Minibinder design against a chalcone isomerase domain-containing protein

The target is a chalcone isomerase domain-containing protein from Methylophaga aminisulfidivorans, possibly represented here by a single domain.

Target sequence: MSLLRYTLIMCLSLPMSVSANEFEKFVKASDVTMNNCQQTSISVMAFINVADVGFFMPDCQQRPAYSGNKQLSFIYHRSIDAEDFVEAAETLIKRNVSADIYQQIEPDLNQFNSGYEDVDEGDRYDIRLITDELFLLKNNKILAKSNSALLGEMYFRIWFGEKPFKQDIKSKLLTPK

Starting minibinder, 68 residues: MEESESTRELKDFIRRRLDREPHSKASKRFLFNALFDDPEELIRIYSEYRGIDRREAEEAFIRLILDR

Computed backbone of the complex, before any changes:
């Protein structure tokens, strides 16, 4: 087996690892450009890094900060099952909306969440809202989308609601760099 | 600041648990519980691992949070 083949394999894996801690300066989706407003890390007990997360908006100074077009991007450092993403999303949305709103969005939420797949180290998810259409992307491939404007608004409450996934992540991401 | 032996032992336990079989269902569920809202399960697992009572295990988790 030639050294060239091993060298190519090494190069492909190493560059991704080296750049995994830095998100793009901006993303362009449809005719919308979203700037990198802030990024941080998600950890277990403050010392085990699980994922890097970045938050993108067209205008990082817009208020309220989580209305309109936006994207959250995640680069994972640990394997997570699709089932766990679905369970987390259901739990976090349910605690951040009224029971009435949850009942209204539940069919659309279930359909959207059925698109989740397992992730391994280095995989990327994007949760994107553009013109009231919600997208789930894995490594730049669309896995789910929803035309429900209400779901699109409620889905980001996972990270930005009154009882968010983690309060320190919410506070950090909503403070533009 | 000096990290307590209690904090060091708990950190080692968490890291070992998560790294032993990172693709196993047990490790992934431990990670999920550690990220989310089930501190009682984590405390119970650690209490059993160390052979210490539940209150002592809970104090180790509180110390870890305060020491970060």
């Amino acid at each position: 087996m030639s050294l060239l083949r091993y060298t190519l394999i090494m190069c492909l894996s190493l560059p991704m690892s080296v750049s995994a801690n830095e998100f793009e300066k901006f993303v362009k989706a449809s005719d919308v450009t979203m700037n990198n407003c802030q990024q941080t890390s998600i950890s277990v007990m403050a010392f085990i890094n699980v994922a890097d997360v970045g938050f993108f908006m067209p205008d990082c100074q817009q208020r309220p900060a989580y209305s309109g077009n936006k994207q959250l991007s995640f680069i994972y450092h640990r394997s997570i099952d699709a089932e766990d993403f679905v369970e987390a999303a259901e739990t976090l949305i349910k605690r951040n909306v009224s029971a009435d709103i949850y009942q209204q969005i539940e069919p659309d939420l279930n359909q959207f969440n059925s698109g989740y797949e397992d992730v391994d180290e280095g995989d990327r998810y994007d949760i994107r809202l553009i013109t009231d259409e919600l997208f789930l992307l894995k490594n730049n491939k669309i896995l789910a989308k929803s035309n429900s404007a209400l779901l699109g608004e409620m889905y980001f409450r996972i990270w930005f609601g009154e009882k968010p996934f983690k309060q320190d992540i919410k506070s950090k991401l909503l403070t533009p760099k | 600041m000096e990290e307590s032996e209690s904090t060091r032992e708990l950190k080692d336990f968490i890291r070992r648990r998560l790294d032993r079989e990172p693709h196993s269902k047990a490790s992934k569920r431990f990670l999920f519980n550690a990220l989310f809202d089930d501190p009682e399960e984590l405390i119970r697992i650690y209490s059993e691992y160390r052979g210490i009572d539940r209150r002592e295990a809970e104090e180790a988790f509180i110390r870890l949070i305060l020491d970060r």

The site on the target includes a hydrophobic stretch of strand and loop (Val44 to Ile48, with Val50), a charged region of loop and helix (Arg78 to Glu87), and a nonpolar patch (Ala88, Leu92, Phe165) beside Lys166. All structures and binding outcomes here are computed, and none is measured. Each step edits the template, meaning the best design so far, and every edit refers to a binder residue.

Step 1. The edits are p.Ala34Leu, p.Asp53Ser and p.Ile65Arg. Ala34, in helix 2, rests against target Val44, while Asp53 and Ile65 make no lasting contact. Much tighter binding is computed, and the variant becomes the template. Leu34 reaches target Val44 and Met45, binder Arg68 also meets Met45, and the other edited residues stay clear of the target. Fuller hydrophobic packing by leucine is a plausible cause, although no edit is tested alone.

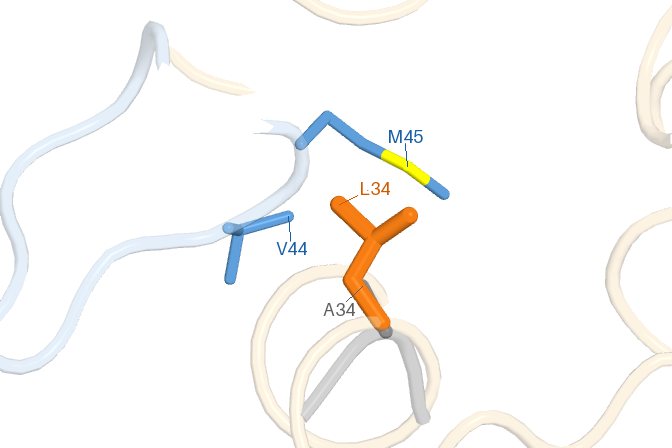
The p.Ala34Leu edit with target Val44 and Met45, showing the old side chain in gray, the new one in orange and target residues in blue. Dashes in these pictures mark polar contacts in a single prediction; the description keeps to bonds found in a majority of the models.

Step 2. The edit p.Lys25Ala replaces a helix 2 lysine that forms salt bridges with target Asp81 and Glu83. Predicted affinity sinks below the template's. Ala25 has no steady partner, and a new salt bridge from binder Asp37 to target Lys166 apparently does not offset the lost pairing with the two acids.

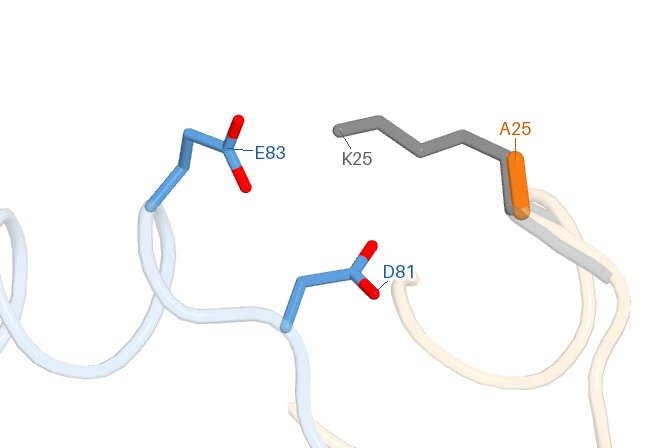
The p.Lys25Ala edit with target Asp81 and Glu83.

Step 3. This step combines p.Lys11Met, p.Arg15Val and p.Phe32Leu. Lys11 and Arg15, in helix 1, lie against target Phe47, and Phe32, in helix 2, against target Asp84 and Glu87. The edits are expected to weaken the complex greatly. The variant cannot be placed reliably on the target, so its contacts are unknown and the loss cannot be assigned to one edit.

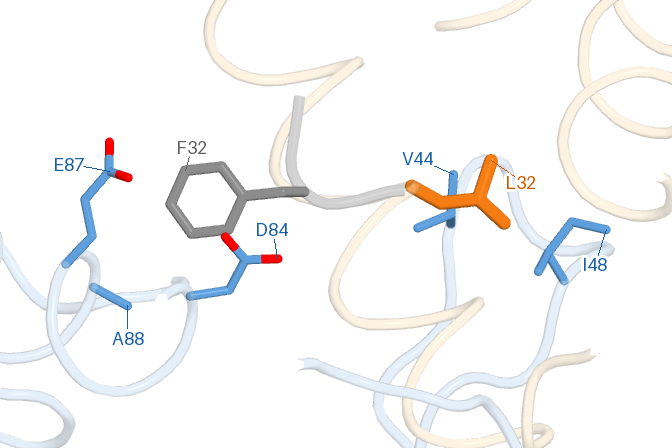
The p.Phe32Leu edit, with the variant laid onto the template's pose, and target Val44, Ile48, Asp84, Glu87 and Ala88.

Step 4. The edits are p.Arg15Gln, p.Phe36Met and p.Leu64Phe. Arg15 touches target Phe47, Phe36 (helix 2) covers target Ala88, Leu92 and Phe165, and Leu64 (helix 4) meets target Met45. Modelled binding resembles that of the template, which is retained. Gln15 adds target Ile48, Met36 trades target Phe165 for Thr91, and Phe64 stays on Met45. The replacements may cover these surfaces about equally well, or their effects may cancel.

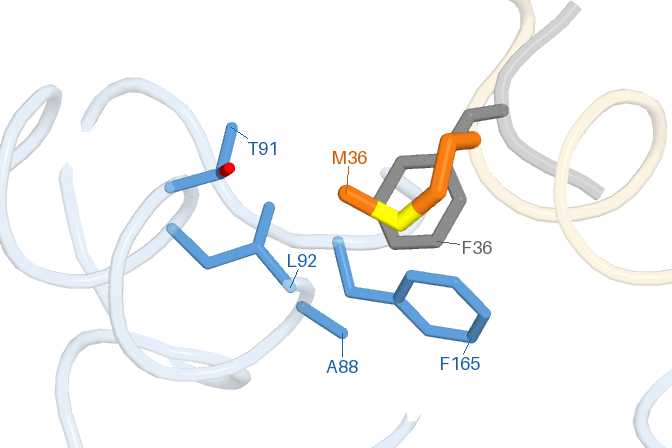
The p.Phe36Met edit with target Ala88, Thr91, Leu92 and Phe165.

Step 5. The edit p.Arg68Lys changes the binder's last residue, which leans on target Met45. Computed binding is essentially unaltered, and the edit is not kept. Lys68 hydrogen-bonds to the backbone of target Met45 and touches Ala46, suggesting that either long, positive side chain serves here.

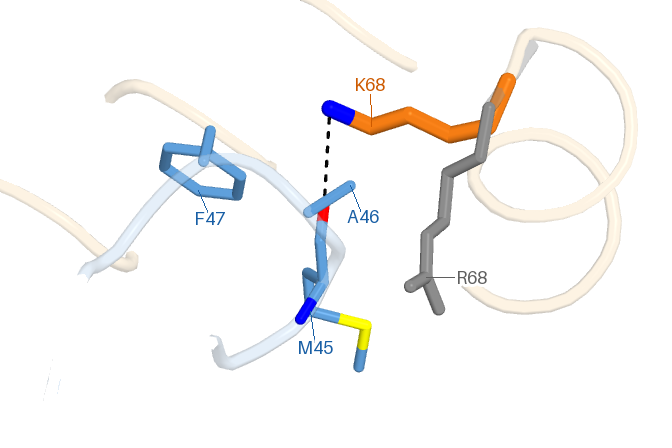
The p.Arg68Lys edit with target Met45, Ala46 and Phe47.

Step 6. The edit p.Pro22Trp replaces a loop proline that only grazes target Ser79. Predicted affinity falls far below the template's. Trp22 contacts target Val50 and Arg78 and hydrogen-bonds to the Ser79 backbone. However, binder His23 loses its hydrogen bond to target Asp120, and binder Lys28 exchanges its packing against target Ser79 and Asp81 for a salt bridge with Asp84. Proline restricts the backbone, so it may hold the loop in a shape worth more than the added contacts.

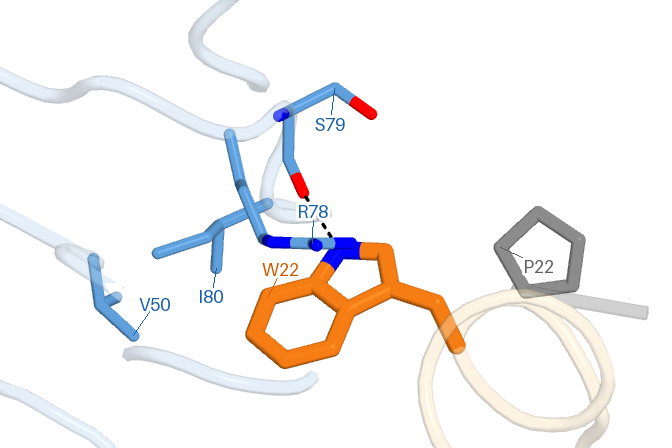
The p.Pro22Trp edit, with the old binder laid onto the new pose, and target Val50, Arg78, Ser79 and Ile80.

Step 7. The edit p.Lys11Val shortens a side chain that lies against target Phe47. It is expected to leave the complex about as stable, and the template stands. Val11 keeps the contact, which suggests that the ring needs a hydrocarbon neighbour here more than a charge.

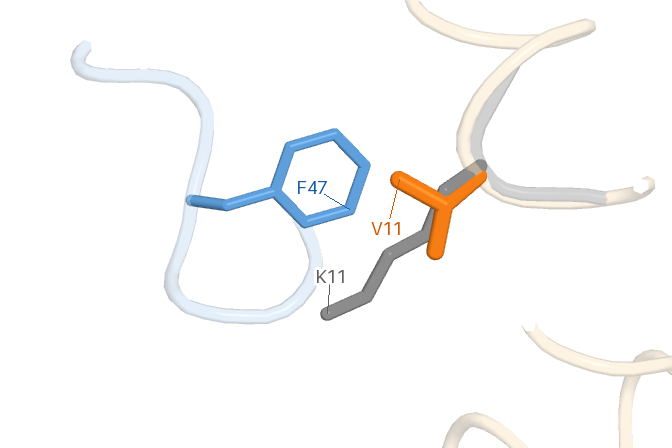
The p.Lys11Val edit with target Phe47.

Step 8. This step combines p.His23Asp, p.Lys28Arg and p.Leu64Ala. Loop residue His23 hydrogen-bonds to target Ser79 and Asp120, Lys28 (helix 2) touches target Ser79 and pairs with Asp81, and Leu64 meets target Met45. Modelled binding trails that of the template. Asp23 puts a negative charge near target Asp120, and Ala64 scarcely reaches Met45, while Arg28 keeps the lysine's partners and adds target Ile80. Charge repulsion and lost packing are both plausible causes, but they are not separated.

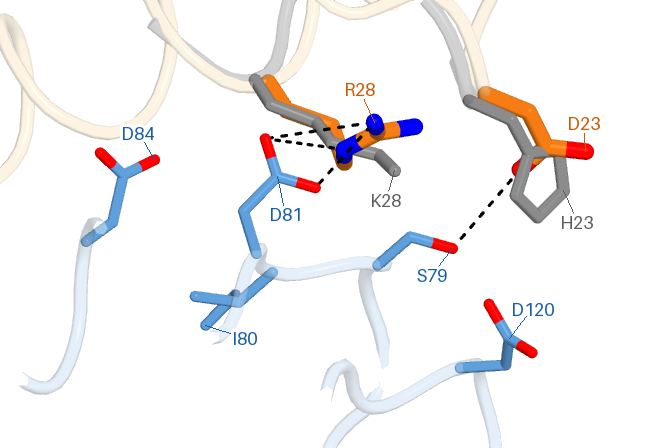
The p.Lys28Arg and p.His23Asp edits with target Ser79, Ile80, Asp81, Asp84 and Asp120.

Step 9. The edit p.Pro22Met returns to the loop proline at the edge of target Ser79. Much weaker binding is computed. Met22 only brushes target Arg78 and Ser79, and binder His23 again loses its bond to target Asp120. Two different replacements with the same result support the inference that proline shapes this loop.

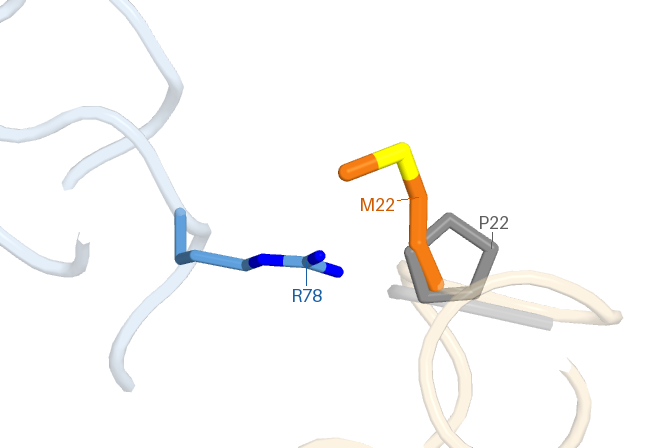
The p.Pro22Met edit with target Arg78.

Step 10. The edit p.Leu18Tyr changes a helix 1 leucine seated against target Ile48 and Arg78. Predicted affinity drops below the template's. Tyr18 retains only Ile48, and other losses include the salt bridge from binder Asp19 to target Arg78 and the bond from binder His23 to target Asp120. The larger ring probably disturbs these neighbouring polar contacts.

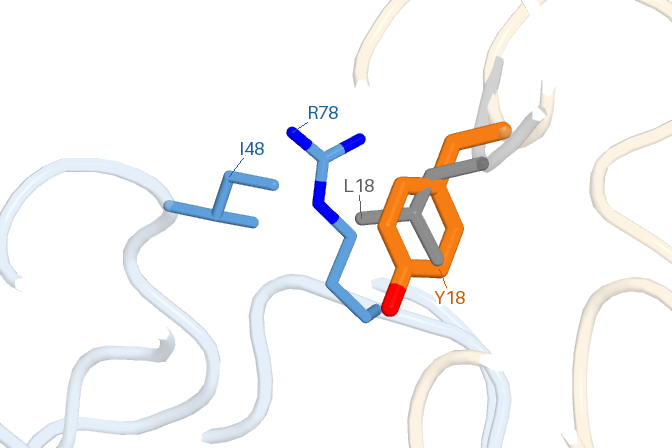
The p.Leu18Tyr edit with target Ile48 and Arg78.

Step 11. The edit p.Pro39Tyr replaces a helix 3 proline that has no persistent target contact. It is expected to strengthen the complex and is carried forward. Tyr39 lies against target Met45, which binder Arg68 leaves, and binder Asp37 gains a salt bridge with target Lys166. Aromatic rings pair well with methionine, which may explain the gain.

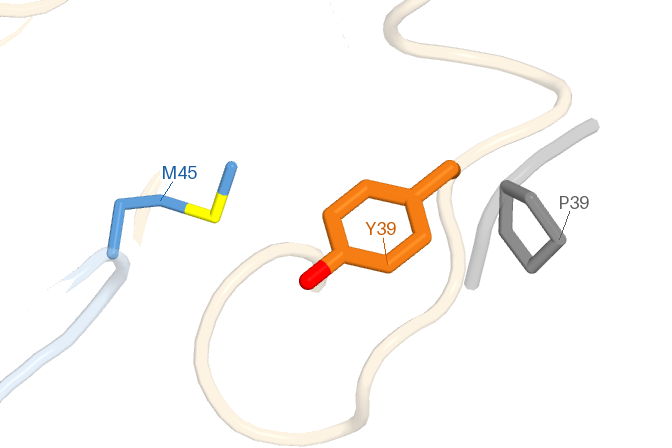
The p.Pro39Tyr edit with target Met45.

Step 12. The edits are p.Leu18Ile, p.Phe32Leu and p.Leu64Phe. Leu18 touches target Ile48, Phe32 spans target Asp84, Glu87 and Ala88, and Leu64 meets target Met45. Modelled binding falls far behind that of the template. Ile18 adds target Arg78 and Phe64 keeps Met45, but Leu32 reaches only Asp84. Since p.Phe32Leu also occurs in step 3, loss of the broad ring across the target helix is the leading suspect, though that edit is never isolated.

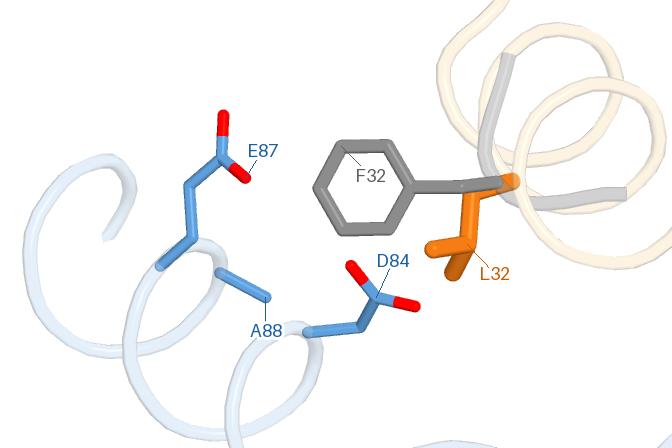
The p.Phe32Leu edit with target Asp84, Glu87 and Ala88.

Step 13. The edit p.Arg29Leu replaces a helix 2 arginine that forms salt bridges with target Asp84 and Glu87. Computed binding is far weaker. Leu29 finds no stable partner, binder Leu18 leaves target Ile48, and binder His23 shifts from target Ser79 and Asp120 to Asp81. The arginine's charge probably anchors the binder on the acidic helix, as leucine cannot.

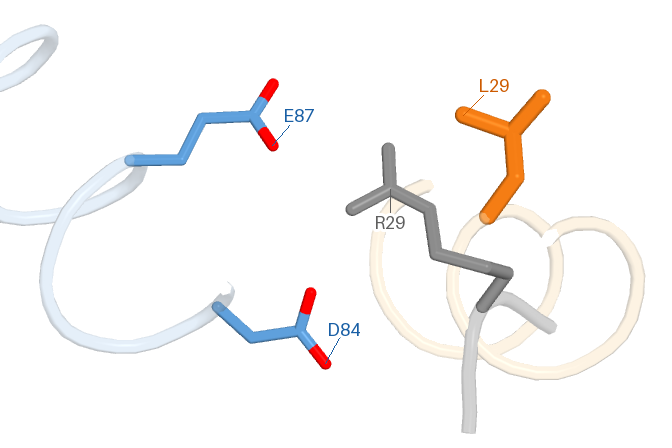
The p.Arg29Leu edit with target Asp84 and Glu87.

Step 14. The edit p.Phe61Val alters a helix 4 residue in marginal contact with target Met45. Predicted affinity rises above the template's, and the edit is adopted. Val61 touches Met45 just as lightly, so the contacts do not explain the improvement.

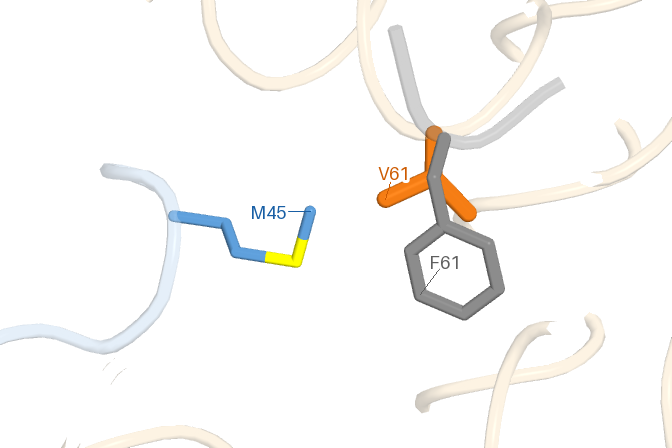
The p.Phe61Val edit with target Met45.

Step 15. This step combines p.Lys11His, p.Tyr39Phe and p.Leu64Val. Lys11 contacts target Phe47, Tyr39 contacts target Met45, and Leu64 now reaches both. The edits are expected to weaken the complex and are not kept. His11 and Phe39 hold the same partners, whereas Val64 loses Phe47. Valine's shorter reach may be responsible, but the histidine or the missing tyrosine hydroxyl could also contribute.

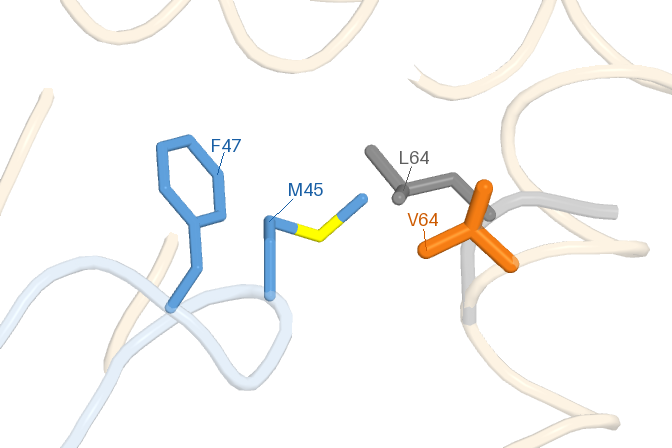
The p.Leu64Val edit with target Met45 and Phe47.

The best design overall comes from step 14 and carries p.Ala34Leu, p.Pro39Tyr, p.Asp53Ser, p.Phe61Val and p.Ile65Arg. Its interface is modelled with confidence, and it is predicted to bind far better than the starting design.

Final sequence: MEESESTRELKDFIRRRLDREPHSKASKRFLFNLLFDDYEELIRIYSEYRGISRREAEEAVIRLRLDR

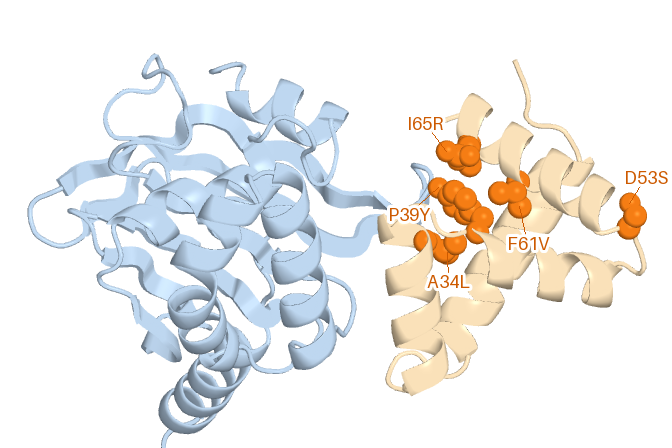
The final complex, with the target in pale blue, the binder in pale orange and side chains that differ from the start as orange spheres.

Against this target, the predictions favor positive side chains on binder helix 2 facing the acidic region: Arg29 for target Asp84 and Glu87, Lys25 for Asp81 and Glu83, and probably Lys28 for Asp81. They also favor keeping binder Pro22 and Leu18 and, on evidence from combined edits only, Phe32 and His23.

Around target Val44, Met45 and Phe47, they favor hydrophobic cover from binder Tyr39 and probably Leu34 and Leu64, with valine preferred to phenylalanine at position 61. Binder Leu35 and Phe36 extend the nonpolar contact. Positions 11 and 68 tolerate the single edits tried, and positions 15 and 36 may also allow change.

The predictions argue against making binder positions 25 or 29 neutral, replacing Pro22, or putting tyrosine at position 18. Less certainly, they disfavor an acid at position 23 and smaller side chains at positions 32 and 64.